# Mutational analysis of a minibinder against a UbiC transcription regulator-associated domain

The starting design was a 68-residue minibinder modelled against a UbiC transcription regulator-associated domain-containing protein from Actinomycetes.

Target: MRGTWESRSEQEGASAEVAERLGIEPGDRVMRTHYVFREAGEPIMLSTSWEPLSVTGRTPVMLPEEGPLGGCGVVDRMAAIDIVVDNVAEEVGARPGLAEELLALGGVPGHVVIVIGRTYYASGRAVETADVVVPADRYRVAYHLPVR

Starting binder: SEGLLAIADFELRQFGYSNFELRAFEEDGYTYVRARDLDSDDPDRNIGFEAAPRNDDGVWVLYRPPLR

Computed backbone of the complex, before any changes:
Amino acid sequence: MRGTWESRSEQEGASAEVAERLGIEPGDRVMRTHYVFREAGEPIMLSTSWEPLSVTGRTPVMLPEEGPLGGCGVVDRMAAIDIVVDNVAEEVGARPGLAEELLALGGVPGHVVIVIGRTYYASGRAVETADVVVPADRYRVAYHLPVR
Amino acid sequence: SEGLLAIADFELRQFGYSNFELRAFEEDGYTYVRARDLDSDDPDRNIGFEAAPRNDDGVWVLYRPPLR
């Protein structure tokens, strides 16, 4: 079974924060994709991804959710252009939600969100960075990591 | 549950899984989503997501799978 989610992609210049996360210069062109996940019509998770167009531009995988590998995820999309993702870093934090986040998730000013910042690397180079945003009063974040 | 299954499907693909089975279970007011990696017989790769109550409203557990 394959899940469904809403997405919208646009090209833009990288903000200072996104550029730092990707190891590129502010204003360098990125593909930004915004995601909304719903349960019974209600938004339950937001996500935003940024991919440098120096990596995906003019390739069949430039749009994460369209084309022959649309929806297949960053690892398989990068592999299709001979980029082997070999490391993922996640940073988990909490903050008051931004106005647009709370509007989308049904919160009031001051409600806290959990933000998972995630960056994928291939041979030490960042190829995608993303934020996952969920309401802190509705989620726990959990790991089950093999020791061996 | 349709939304939790969509989240699990999305995140597993983001971490490099492409051949997996998702099942949702509803038991005693809790929602469980289990994932099984069909390309592996390693038991650690057949773990699901869980929801558990917090303050009687239920709290979803956003599982972070290892990179495949």

The binder's first helix laid I7 and F10 on a hydrophobic patch around target F37, while its fourth strand paired with the target backbone from R138 to A142. All structures and binding outcomes described here were computed, and none was measured.

## Mutant 1

L5Q, I7Y and L67A were combined. L5 had grazed target M1, I7 had rested on target F37, I44 and M45, and L67 had lain against target D86–V88. Predicted affinity fell. Y7 traded target I44 for V132 and A67 made no lasting contact, so either change may have loosened the fit.

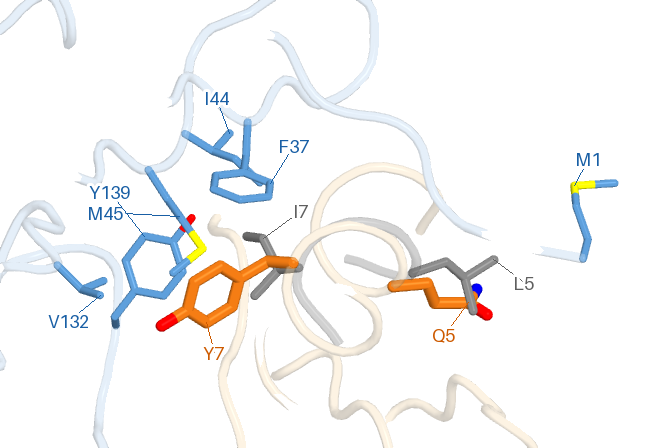
I7Y and L5Q near target M1, F37, I44 and M45, with old side chains gray, new ones orange and target residues blue. Here and below, any dashes link polar atoms that lie close in one sampled model; only those that persist from model to model count as bonds in the text.

## Mutant 2

A6T and F10I altered the helix, where A6 had brushed target G3–W5 and F37, and F10 had nestled among target W5, Y35 and F37. Predicted binding was much weaker. T6 hydrogen-bonded to target E39, but I10 lost target W5 and Y35, suggesting that a branched aliphatic chain suited this aromatic cluster poorly.

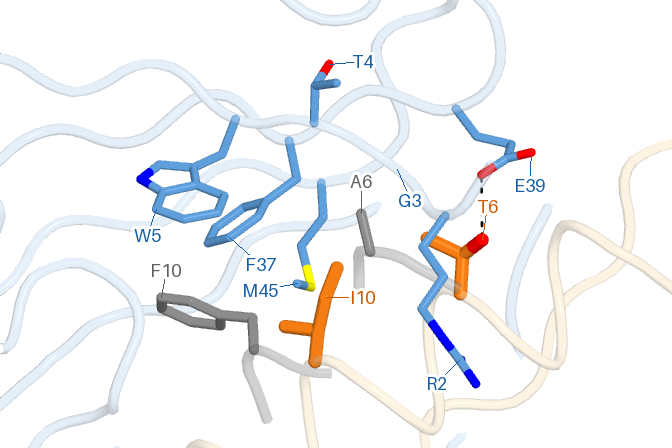
F10I and A6T near target W5, F37, E39 and M45.

## Mutant 3

F10I was next combined with E2Q and Y63F. The E2 backbone had bonded to target E39, and Y63 had touched target H144. The set was predicted to be very damaging. Q2 met target T4 and F63 added target Y143, while I10 again lost target Y35. As the mutation shared with mutant 2, F10I was the likeliest cause.

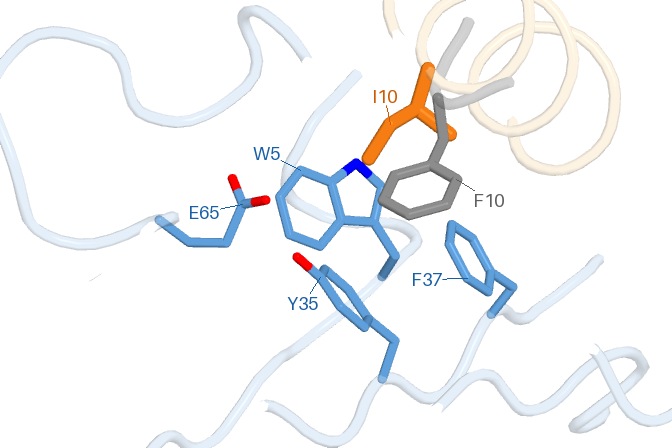
F10I beside target W5, Y35 and F37.

## Mutant 4

V61I and R64S changed the fourth strand. V61 had skimmed target R140 and A142. R64 had formed a salt bridge with target E90 and contacted target I116 and V141–Y143, but lay near the positive target R118.

The pair was predicted to boost binding, and this mutant became the incumbent, the design on which further mutations were made. I61 remained marginal, whereas S64 hydrogen-bonded to target E90 and R118. Its small neutral side chain probably relieved charge repulsion.

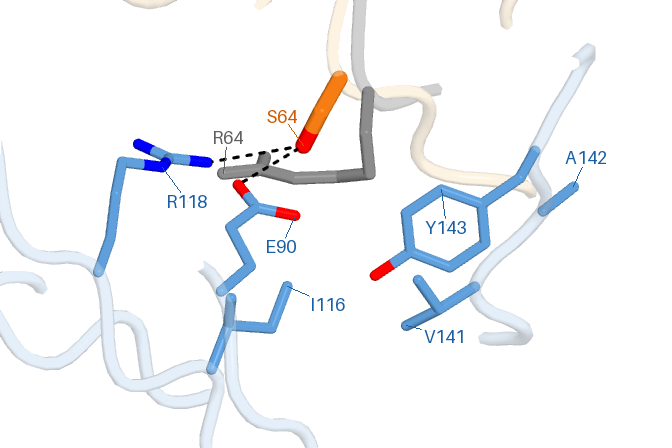
R64S beside target E90, I116 and R118.

## Mutant 5

E2D shortened a residue whose backbone bonded to target E39, and Y63L removed the ring beside target H144. Predicted affinity was essentially unchanged, and the incumbent stayed. D2 kept the backbone bond and L63 lay along target A142–H144, so neither original side chain seemed essential.

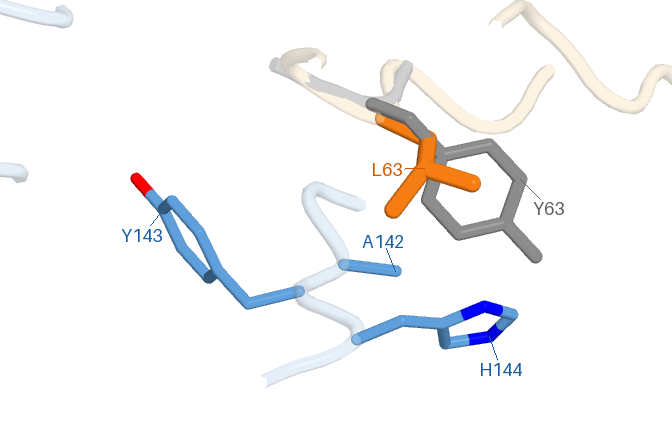
Y63L beside target A142, Y143 and H144.

## Mutant 6

This mutant carried R13M, D56I and L62Q. Helix residue R13 had leaned on the like-charged target R2, loop residue D56 had been free of the target, and L62 had shared backbone hydrogen bonds with target R140 and A142. Predicted binding was weaker. M13 touched target R2, W5 and C72, and I56 grazed target D137. Q62 lost both backbone bonds, pointing to disrupted strand pairing.

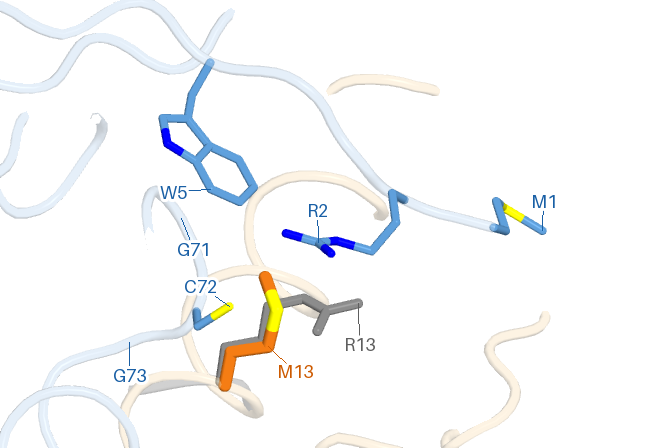
R13M near target R2, W5 and C72.

## Mutant 7

F10H, I61L and Y63H replaced the ring in the target's aromatic cluster, a marginal strand residue and the neighbour of target H144. They were predicted to be harmless but brought no gain, and were not kept. L61 reached target R140, and H63 met target A142 and Y143. Unlike isoleucine, H10 retained target W5, Y35 and F37, suggesting that a flat ring mattered.

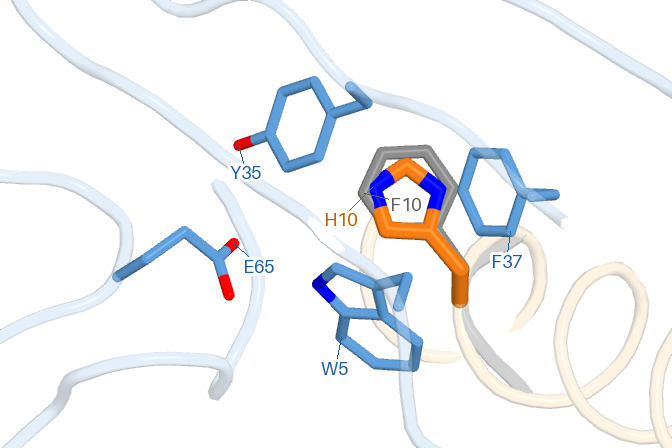
F10H among target W5, Y35 and F37.

## Mutant 8

R13F and L62Y placed rings beside target R2 and at the strand position paired with target R140 and A142. They were predicted to diminish binding. F13 contacted target R2 and C72, while Y62 kept the pairing, touched target I116 and bonded to target R118. Elsewhere, D9 lost target W5 and L67 lost target V88, perhaps because the rings shifted the fit.

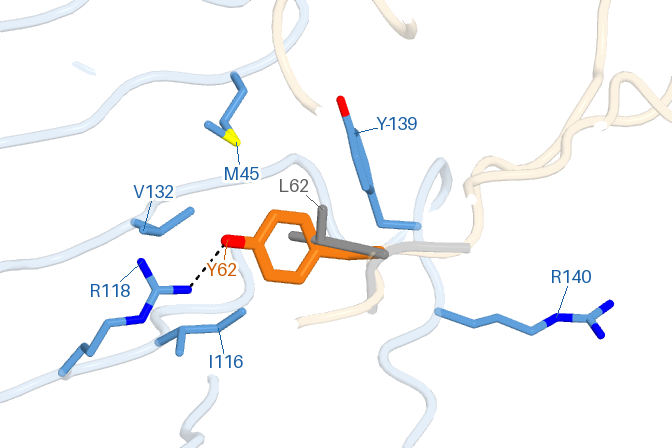
L62Y near target I116, R118 and R140.

## Mutant 9

R13E reversed the charge beside target R2, and L67H replaced the loop leucine covering target V85–V88. Predicted affinity fell. E13 only skirted target R2 and G71–V74, forming no salt bridge, and H67 had no stable partner. Lost packing at either position could explain the decline.

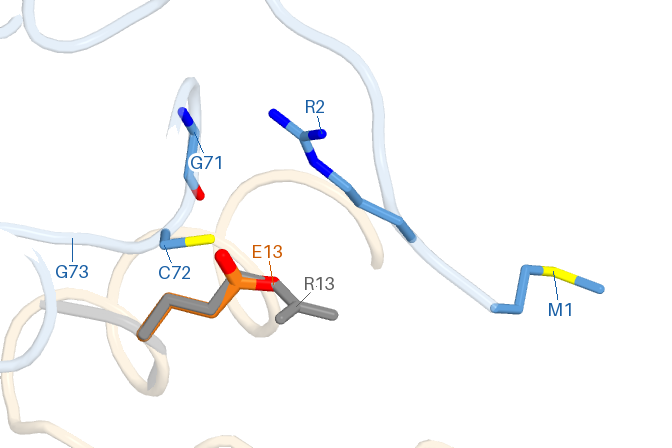
R13E near target R2, G71 and C72.

## Mutant 10

G3E and L67M affected a helix glycine whose backbone bonded to target E39 and the leucine on target V85–V88. The pair was predicted to be severely harmful. E3 pressed against target R38 and E39, probably creating repulsion between the acids, and the L4 backbone lost its bond to target E39. M67 touched only target V88 and Y120, which may have added to the cost.

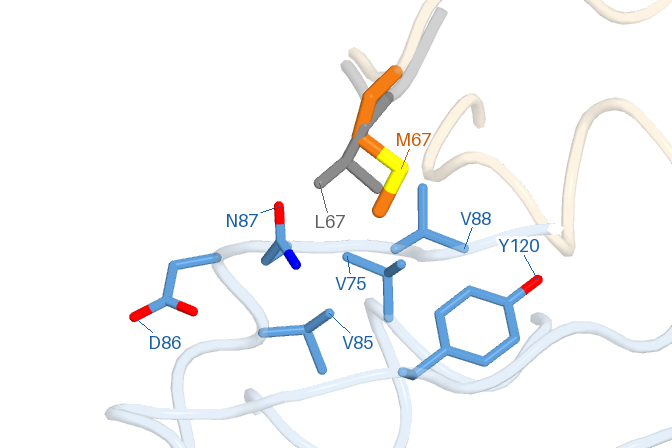
L67M near target V85–V88 and Y120.

## Mutant 11

S18N accompanied W60K. Loop residue S18 had grazed target D76, while W60 had covered target I44, R138 and Y139 from the paired strand. Predicted binding held level, so the incumbent remained. N18 hydrogen-bonded to target D76. K60 lost target I44 and sat near the positive target R138, but its preserved backbone pairing may have limited the cost.

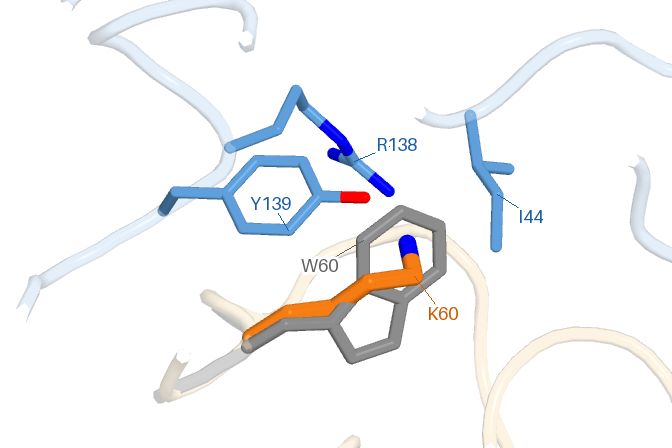
W60K near target I44, R138 and Y139.

## Mutant 12

A51R, V59L and Y63F came together. A51, in the third strand, had lacked a target partner, loop residue V59 had touched target R138, and Y63 had touched target H144. Predicted affinity rose, making this the new incumbent. R51 stayed unengaged, L59 added target R140, and F63 spanned target A142–H144. L62 also gained target V134 and Y139, suggesting closer packing along the strand, though no single mutation could be credited.

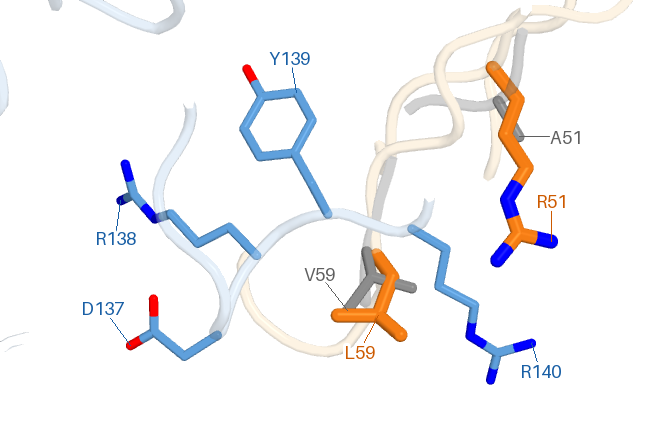
V59L and A51R, with target D137–R140.

## Mutant 13

E2R and Q14M changed the helix. The E2 backbone had bonded to target E39, and the Q14 side chain to the backbone of target V74. Predicted binding was far weaker. R2 kept its backbone bond, although neighbouring S1 lost its own bond to target E39. M14 touched target G73, V74 and Y120 but could not replace the amide's hydrogen bond, a plausible source of the loss.

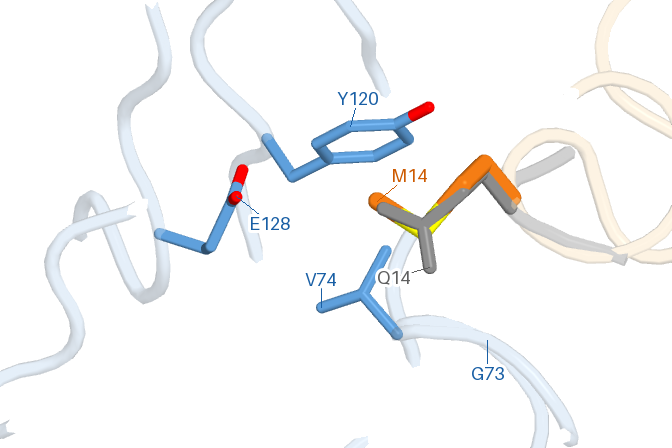
Q14M among target G73, V74, Y120 and E128.

## Mutant 14

R23E and F25Y altered first-strand residues with no persistent target contact. They were predicted to be tolerated, without benefit, and were not carried forward. Neither new residue engaged the target, consistent with a location outside the interface.

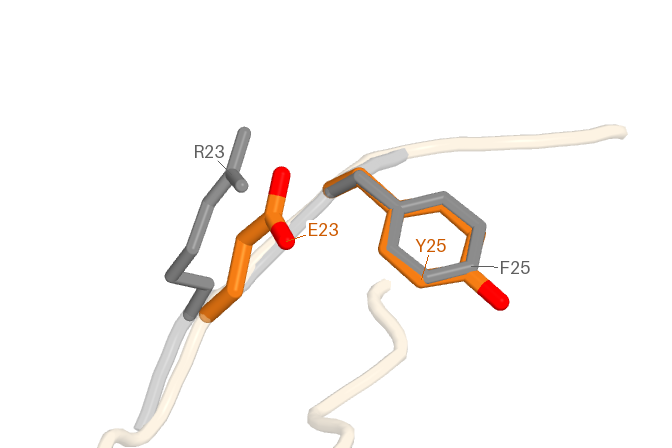
R23E and F25Y, with no target residue near enough to draw.

## Mutant 15

E11D shortened the helix residue salt-bridged to target R118, and W60R replaced the strand residue lying on target E39, I44 and Y139. Predicted affinity fell sharply. D11 kept the bridge, but R60 lost its backbone pairing and lay by target I116 and R118, implying a displaced strand. Because lysine had been tolerated there, positive charge alone was an unlikely explanation, and E11D may have contributed.

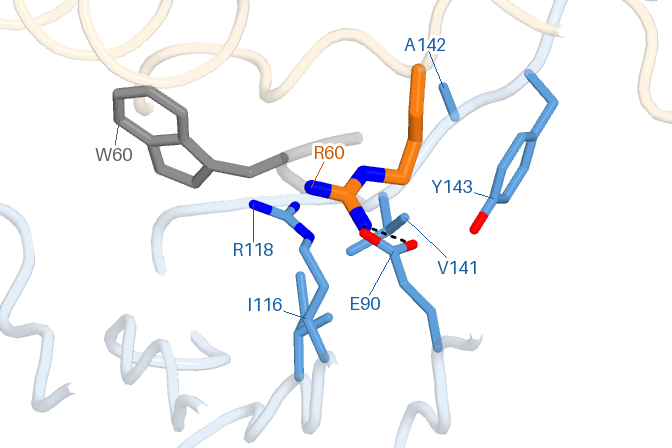
W60R near target E90, I116 and R118, with the old binder laid onto the new pose.

## Mutant 16

D9Q replaced a helix residue touching target R2, G3 and W5, while F63Y restored tyrosine beside target A142–H144. The pair was predicted to be advantageous and was carried into the incumbent. Q9 retained only target W5, and Y63 kept target Y143 and H144. The benefit may have been indirect, since R13 left target R2 to bond with the backbone of target G71, and Q14 gained a bond to target E128.

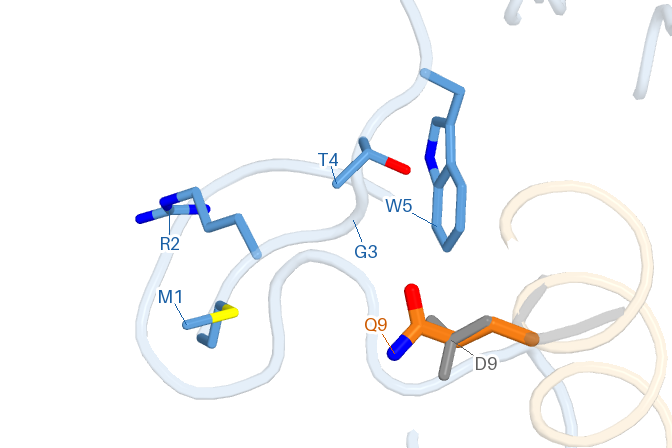
D9Q near target R2, G3 and W5.

## Mutant 17

L4D and F49Y changed a helix residue grazing target E39 and a loop residue resting on target H144. They were predicted to diminish binding greatly. D4 lay loosely by target E39 and I44, and Y49 lost its contact. Repulsion between the acids was possible, but these modest changes did not fully explain so large a drop.

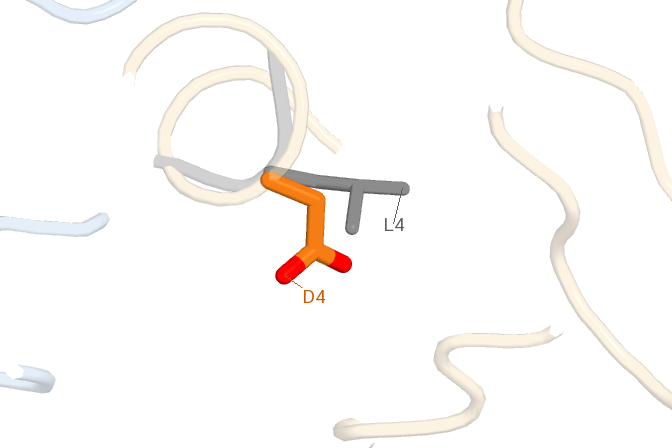
L4D, with no target residue near enough to draw.

## Final design and target preferences

Mutant 16 was the best design overall, differing from the start by D9Q, A51R, V59L, V61I and R64S. Its predicted binding was far stronger than the starting design's, and its interface was modelled with confidence.

Final binder: SEGLLAIAQFELRQFGYSNFELRAFEEDGYTYVRARDLDSDDPDRNIGFERAPRNDDGLWILYSPPLR

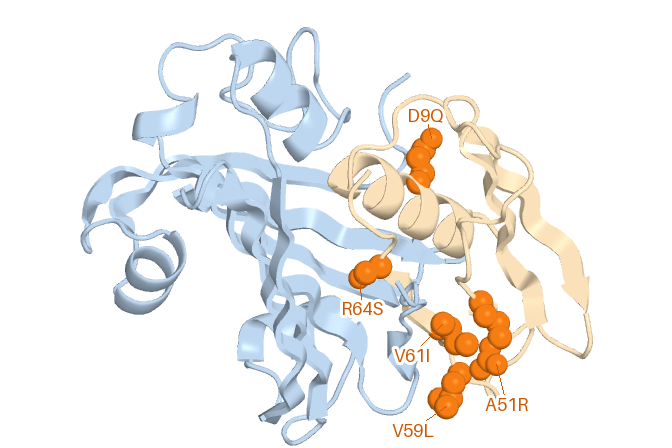
The final complex, with the target pale blue, the binder pale orange and side chains that differ from the start as orange spheres.

In the binder's helix, the predictions favored hydrophobic I7 and a flat ring at position 10 against the patch around target F37. The best design also kept a small G3 beside target E39, the E11 salt bridge to target R118, F15 against target V88, and a Q14 amide bonded to target V74 and E128.

Along the strand, they favored intact backbone pairing at binder positions 60 and 62, leucines at 59 and 62, and a small polar residue at 64 between target E90 and R118. Leucine at 67 covered target V85–V88, while binder positions 61 and 63 accepted several side chains.

The predictions disfavored designs with isoleucine at 10, acids at 3 or 4 near target E39, methionine at 14, or replacements for L62 or L67. Because every mutant combined mutations, these preferences for individual positions remained inferences.